Interviewer: Which surface of the target does this binder cover? The target is a glycerophosphodiester phosphodiesterase family protein from Bacillota, possibly a single domain, and the binder is a nanobody.

Target: MHLIYKGEYGLNKIPTLREYFELVKDKDIITNIELKTGVIEYIGIEEKVWQLIKEYNLEDKVIISSFNHFSIMRMKKIAPNLKYGLLSETWLIDAGKYVHELGIQCYHPLYRNLTEDIVKEIKQYGIEINTYTVNTKEDVKDMILKGIDIVIGNFPDMIKEVVKEY

Starting nanobody: QVQLQESGGGLVQPGGSLRLSCAASGRTLKRLEASWFRQAPGKEREFVAVALLISGKTFYADSVQGRFTVSRDDAKNTVYLQMNSLKPEDTAVYYCAIRFRISVYGTKLYWGQGTQVTVSA

Modelled complex:
């Protein structure tokens, strides 16, 4: 599995990225496209994803993210004007500085790895914080009050309901 | 269709004050963040302040802490940067950056064009 993509609604049953784009092309939503590149990389996945984004004119409606930061840097070279996010499961010292110095716009941490001081350090660079995997109303509220920009979880209807209250 | 209108820059003597404004149209500022950055000639753009509008928390760069204050007027959909005790080192082009929520899972960051602040004797 080389791609995961998520929008506002449960689209997990869509078999291809093209079919997903057909559903969202006229909607005002942002899609996070996760590149899942393992030890052996999928040669050309970045270019294939880029060509499809261009075909649908979705450059302003996607975020490309990966736990493999090399994949993000490779894709940035071929599509420098897209919005990129760096995923991390670990506690990073000076994560804001790291993301900023790479010229990347978004940081996608595990939600438990955020404190107010860490949020401050990231936000001082104008970096968007998109956190995962948030599965309870209480944790969604906590993330919103910390200024988290996107909350990703397994219960999109619950997240939508909580976000609307604020 | 969000537009930002910055204003309030100008020439001021050391020790003086200015208030910068960043007015948003097309969407309300509720549930969003507002930031101020500045760029002096020959230097990289640097952080000045951010307001997390939903929680009310603010963060300031050390160099402006205690002198600058971010505030907002919800009726005017405007964020302000009050700059007191200005120093020549505060001379820069000041940029407003506002993140708007465009959907439940989407935000977009908008930048103003910048306003010049000059502090000189």
């Amino acid at each position: 599995m080389h791609l995961i993509y998520k929008g506002e609604y449960g689209l997990n049953k869509i078999p291809t990225l093209r079919e997903y784009f057909e559903l969202v092309k006229d909607k005002d939503i942002i899609t996070n496209i996760e590149l899942k590149t393992g030890v052996i990389e999928y040669i050309g996945i970045e270019e294939k994803v880029w060509q499809l984004i261009k075909e649908y004119n979705l450059e302003d409606k996607v975020i490309i993210s990966s736990f493999n930061h090399f994949s993000i840097m490779r894709m940035k070279k071929i599509a420098p004007n897209l919005k990129y996010g760096l995923l991390s499961e670990t506690w990073l010292i000076d994560a804001g500085k790291y993301v900023h110095e790479l010229g990347i716009q978004c940081y996608h941490p595990l939600y438990r790895n955020l404190t107010e001081d860490i949020v401050k350090e990231i936000k001082q660079y104008g970096i968007e914080i998109n956190t995962y995997t948030v599965n309870t109303k209480e944790d969604v509220k906590d993330m919103i009050l910390k200024g988290i920009d996107i909350v990703i979880g397994n219960f999109p209807d619950m997240i939508k309901e909580v976000v609307k209250e604020y | 269709q969000v537009q930002l209108q910055e204003s309030g820059g100008g020439l001021v003597q050391p020790g003086g004050s200015l208030r910068l404004s960043c007015a948003a149209s097309g969407r309300t500022l509720k549930r969003l963040e507002a930031s101020w950055f500045r760029q002096a000639p020959g230097k990289e753009r640097e952080f000045v302040a951010v307001a997390l509008l939903i929680s009310g928390k603010t963060f300031y760069a050390d160099s402006v802490q205690g002198r600058f204050t971010v505030s907002r007027d919800d009726a005017k959909n405007t964020v302000y940067l009050q700059m007191n005790s200005l120093k020549p080192e505060d001379t820069a082009v000041y940029y407003c950056a506002i993140r708007f929520r465009i959907s439940v899972y989407g935000t977009k960051l908008y930048w103003g064009q910048g306003t010049q602040v000059t502090v000189s004797a």

Designer: It covers helices carrying target E116, K123 and V163, and strands and loops around I30, E128 and D149. Numbering runs sequentially along each chain, without an antibody scheme. All structures and binding outcomes here are predicted, and none is measured. Each trial is compared with the template, the best design so far.

Interviewer: The first trial is K57Y/F59I/S103L. Binder K57 forms a salt bridge with target E116, F59 rests on target K120, and S103 only grazes the surface. What happens?

Designer: It ranks far lower, with no reliable pose. Losing the salt bridge may contribute, but the replacements can't be judged separately.

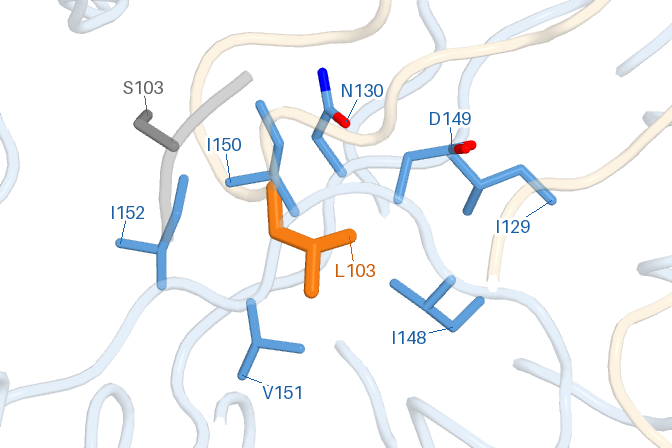
S103L overlaid on the template's pose near target D149 and I150, with the old side chain gray, the new one orange and target residues blue. Here and below, any dashes link polar atoms that lie close in one sampled model; only those that persist from model to model count as bonds in the text.

Interviewer: What about I102G, in CDR3, where the isoleucine lies against target I30?

Designer: Predicted affinity falls. Glycine merely brushes target D28, so the replacement probably costs hydrophobic contact and loosens the loop.

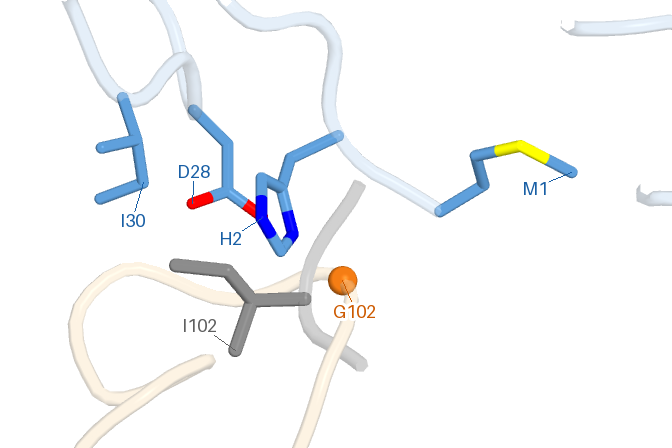
I102G beside target D28 and I30.

Interviewer: And I102P, at that same contact with target I30?

Designer: This ranks lower too. Proline makes no lasting contact, and although binder V104 gains target I159, binder R99 loses its hydrogen bond to target G126 and binder E33 its packing on target K123. Proline's constrained backbone may reshape the loop.

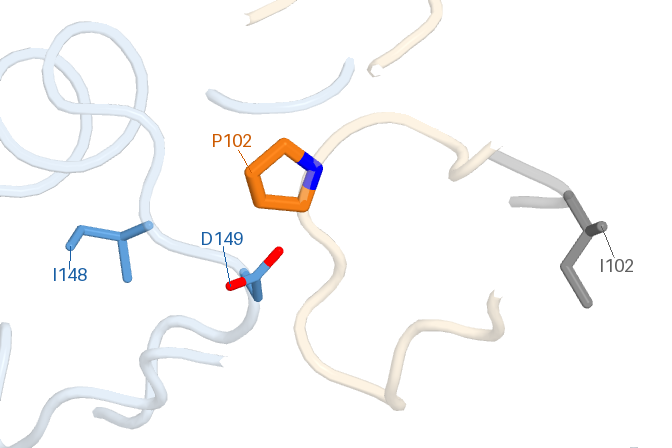
I102P near target I148 and D149, with the template overlaid on the new pose.

Interviewer: Next is R99W/V104D/Y105H, all in CDR3. R99 forms salt bridges with target E128 and D149, V104 touches target E8, K160 and V163, and Y105 reaches target I150 and I159, among others.

Designer: Predicted affinity falls sharply, and no convincing complex forms. Removing a positive charge and adding a negative one near acidic target residues could both hurt.

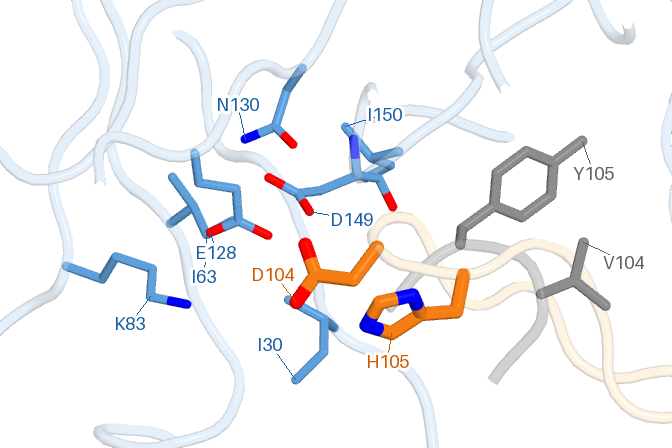
Y105H and V104D with target I30, E128, D149 and I150.

Interviewer: How does R99Q fare alone? Besides its salt bridges, the arginine hydrogen-bonds to the backbone of target G126.

Designer: It ranks far lower, without a dependable pose. Glutamine can donate hydrogen bonds but is shorter and neutral, which suggests that target E128 and D149 need arginine's charge and reach.

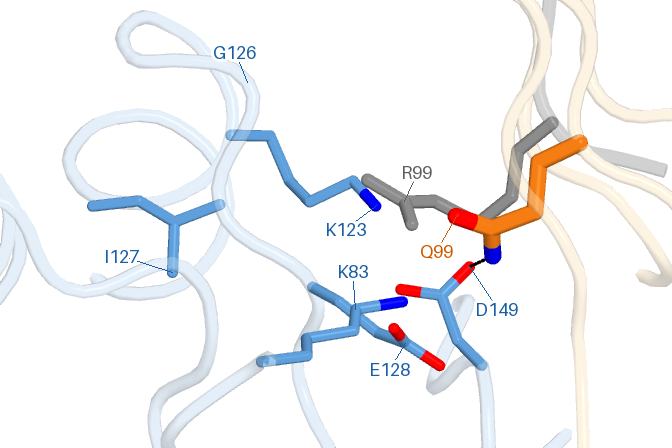
R99Q among target G126, E128 and D149.

Interviewer: Take F59R/Y105W/K108N. F59 lies on target K120, Y105 contacts target G7, E8, I150 and I159, and K108 has no stable partner.

Designer: Predicted affinity drops steeply, and the binder's placement is uncertain. Arginine might be repelled by target K120, or tryptophan might crowd its site.

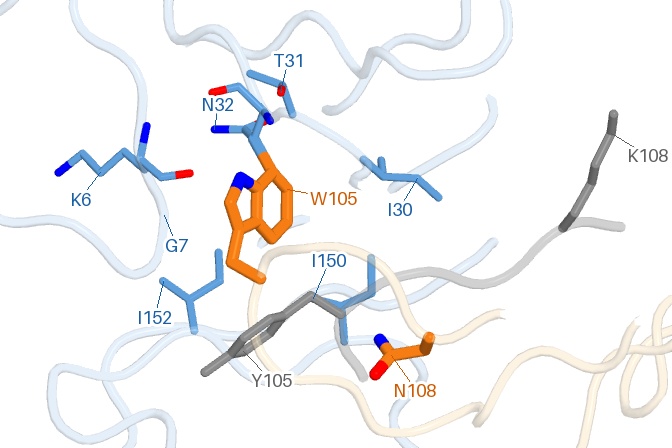
Y105W and K108N near target G7, I30 and I150.

Interviewer: What does G106Y do? That CDR3 glycine hardly reaches target I30.

Designer: It ranks higher and becomes the template. Tyrosine packs against target I30, and binder K30 gains a hydrogen bond to the backbone of target K164. The ring probably covers hydrophobic surface that glycine leaves bare.

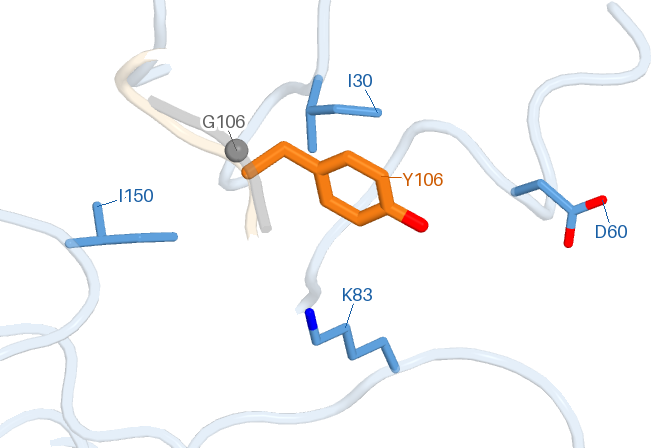
G106Y with target I30, D60 and K83.

Interviewer: Then comes L52F/T58I/K108E. L52, in CDR2, sits against target G147, while the other two make no regular contact.

Designer: Predicted affinity rises, and all three are carried forward. F52 keeps target G147 and adds V119 and K123, while binder K30 shifts its hydrogen bond to target Y166. A ring plausibly suits the valine and the lysine's hydrocarbon stem, though the other replacements could contribute without touching the target.

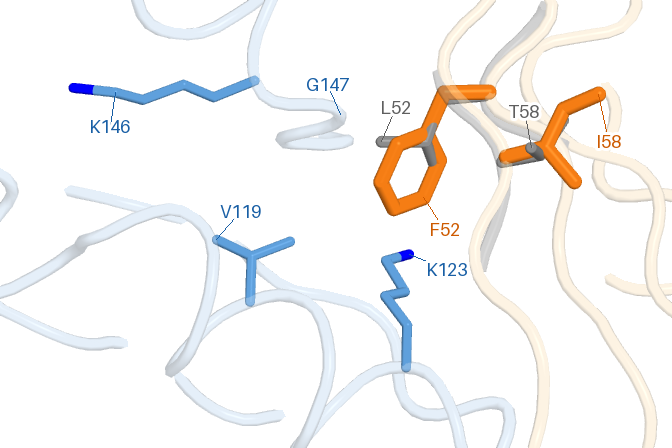
L52F and T58I with target V119, K123 and G147.

Interviewer: How about I54R/F59Y/R99N? I54 nestles against target I144 and Y166, F59 against target K120, and R99 pairs with the two acids.

Designer: The design ranks far lower and finds no trustworthy pose. Neutralizing position 99 could be enough, given R99Q, so this says little about the other two.

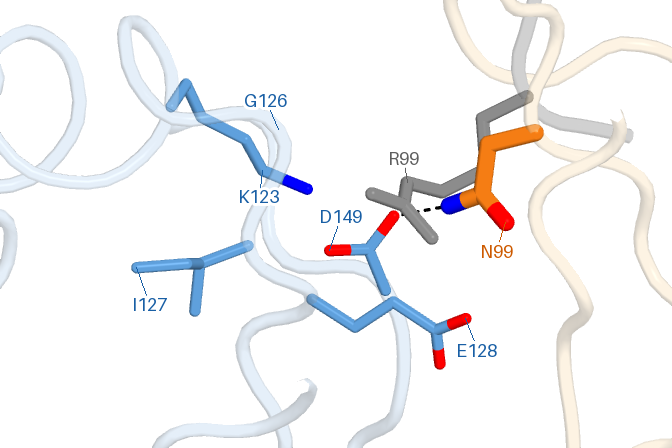
R99N near target G126, E128 and D149.

Interviewer: And K57D, at the CDR2 salt bridge with target E116?

Designer: Predicted affinity plunges, leaving no credible pose. Aspartate presumably turns attraction into repulsion, so the charge here appears to matter.

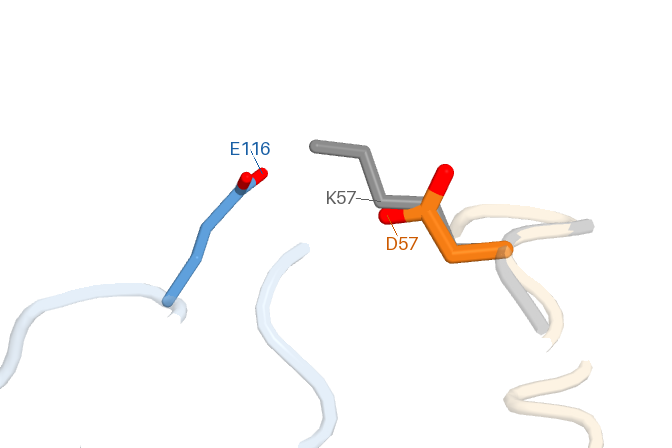
K57D overlaid on the template's pose beside target E116.

Interviewer: L29G replaces a CDR1 leucine that has no consistent target contact. Does it matter?

Designer: It ranks higher and joins the template. Glycine makes no steady contact either. Binder Y105 picks up target G7, while binder R101 loses a hydrogen bond to target D149. These shifts don't clearly explain the gain.

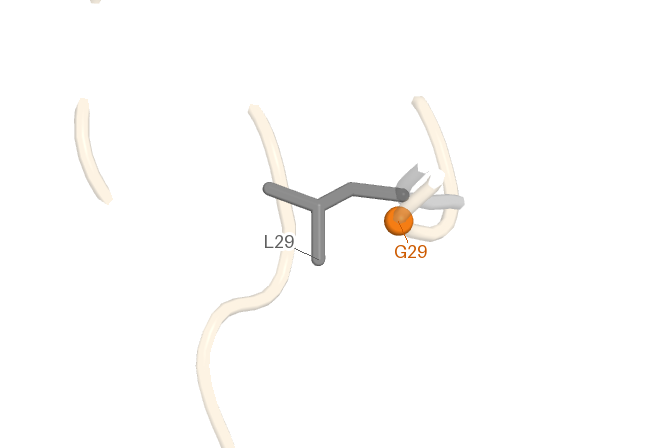
L29G, with no target residue near enough to draw.

Interviewer: What of F59N/R99F/Y105R? F59 now touches target E116 and K120, R99 still bridges target E128 and D149, and Y105 lies on target G7 and E8.

Designer: Predicted affinity falls a long way, with no settled pose. Phenylalanine cannot form arginine's salt bridges, a likely cause, although two aromatic contacts are replaced as well.

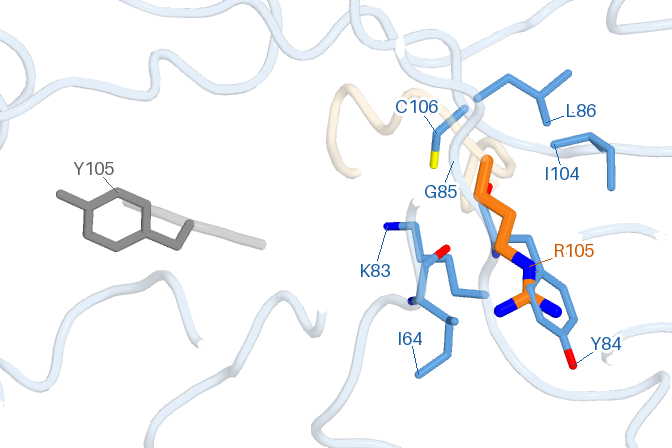
Y105R overlaid on the template's pose near target I64, K83 and Y84.

Interviewer: Consider I54A/K57R/Y106R. I54 contacts target I144 and Y166, K57 pairs with target E116, and Y106 leans on target I30 and K83.

Designer: The ranking is about level, so the template stays. R57 preserves the salt bridge, A54 only skims its neighbors, and R106 keeps target I30 but loses K83. Binder R101 regains its hydrogen bond to target D149. Either positive residue seems workable at 57, though gains and losses could be cancelling.

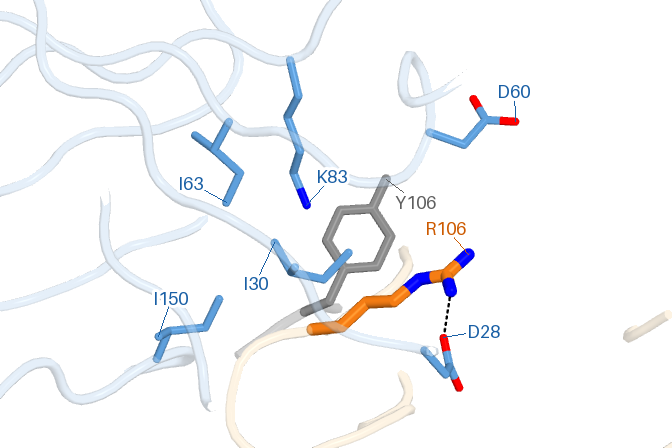
Y106R with target I30, D60 and K83.

Interviewer: Next, R31A/I102Y/Y106W. By now neither R31 nor I102 holds a steady contact, and Y106 rests on target I30 and K83.

Designer: Predicted affinity rises, making this the new template. W106 spreads across target I30, D60, V62, I63 and K83, and binder Y105 also meets target I30. A31 and Y102 have no steady partners, and binder K30 and T107 lose some packing. The broad indole ring filling a partly hydrophobic patch is the likeliest explanation, but it isn't tested alone.

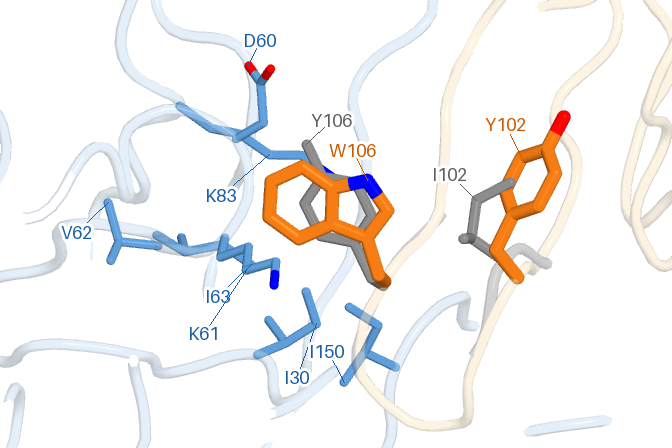
Y106W and I102Y with target I30, V62, I63 and K83.

Interviewer: What happens with L32F/R99Q/Y105K? L32 touches target D149, R99 holds its salt bridges, and Y105 sits on target I30.

Designer: It ranks far lower, and the pose is unresolved. R99Q does that alone in an earlier template, so the improvements since apparently cannot offset it in this combination.

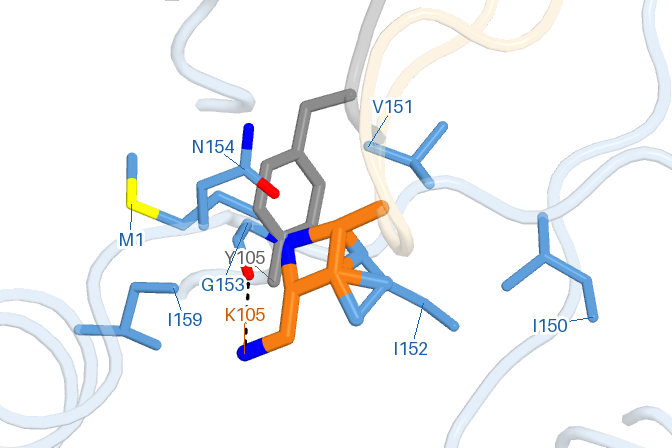
Y105K near target I150, I152 and I159.

Interviewer: And R99N/V104N/W106R? R99 pairs with the acids, V104 contacts target K160 and V163, and W106 covers the patch around target I63.

Designer: Predicted affinity falls heavily, with no reliable arrangement. Arginine at 106 is tolerated in an earlier combination, which points toward the lost R99, though giving up valine and tryptophan may add to the cost.

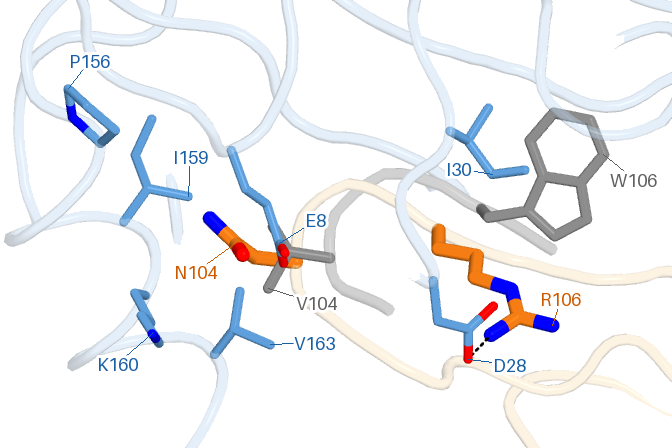
W106R and V104N with target I30, K160 and V163.

Interviewer: What about V104M alone, where the valine meets target K160 and V163?

Designer: Predicted affinity is essentially unchanged, and valine stays. Methionine also reaches target I159, and binder T107 packs against target E128 and I150, but binder R101 loses target V163. The site seems to accept a longer hydrophobic side chain without rewarding it.

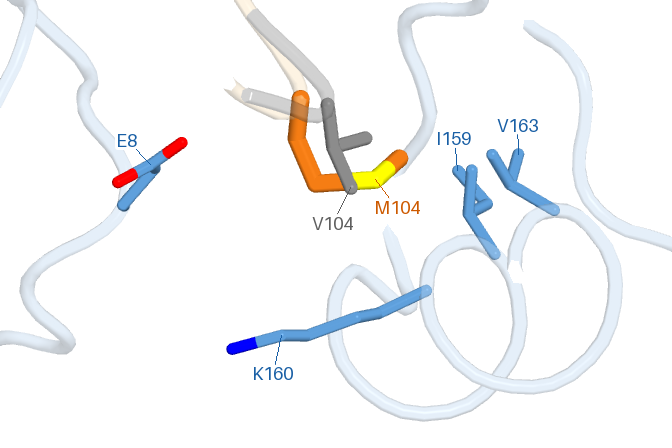
V104M with target I159, K160 and V163.

Interviewer: Now S103Y/Y105S/W106L. S103 just brushes target I30, Y105 packs against it, and W106 spans it and the neighboring patch.

Designer: This ranks far lower. Y103 packs and hydrogen-bonds with target D28, but S105 makes only glancing contact, L106 retains just target I30, and binder L109 loses target G126. The new contact probably cannot make up for removing two aromatic rings.

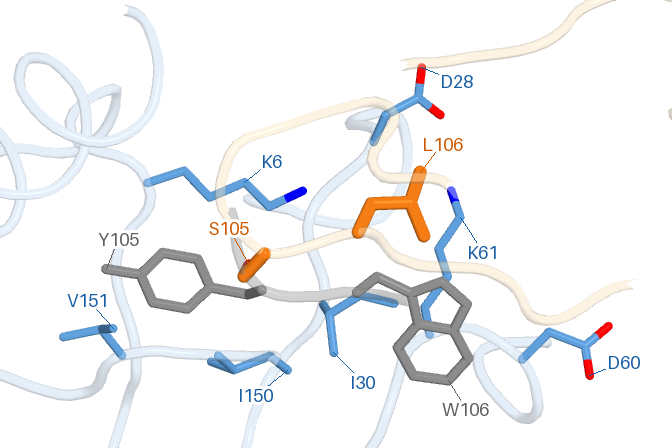
W106L and Y105S with target D28, I30 and I150.

Interviewer: Which design is best overall?

Designer: The one carrying L29G/R31A/L52F/T58I/I102Y/G106W/K108E. It ranks far higher than the start, with a confidently predicted interface.

Final nanobody: QVQLQESGGGLVQPGGSLRLSCAASGRTGKALEASWFRQAPGKEREFVAVAFLISGKIFYADSVQGRFTVSRDDAKNTVYLQMNSLKPEDTAVYYCAIRFRYSVYWTELYWGQGTQVTVSA

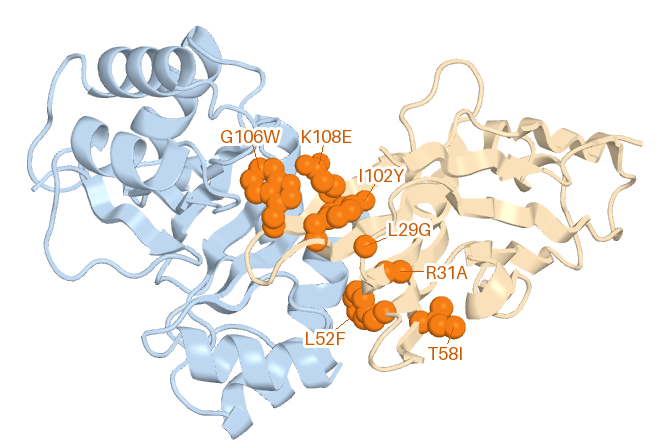
The final complex, with the target pale blue, the binder pale orange and side chains that differ from the start as orange spheres.

Interviewer: So what does this target want from a binder?

Designer: The predictions favor two positive anchors: arginine at binder 99 for target E128 and D149, and lysine or possibly arginine at 57 for target E116. They also favor a large aromatic at 106, with tryptophan covering the patch around target I30, V62 and I63. Phenylalanine at 52 appears to suit target V119 and K123, although it arrives with other replacements. At 104, valine and methionine both fit against target V163. Keeping binder F59 and Y105 is prudent, but they only ever change in combinations, so their individual worth is uncertain.

The predictions argue against removing R99, putting an acid at 57, placing glycine or proline at 102, or shrinking the aromatics at 105 and 106 together.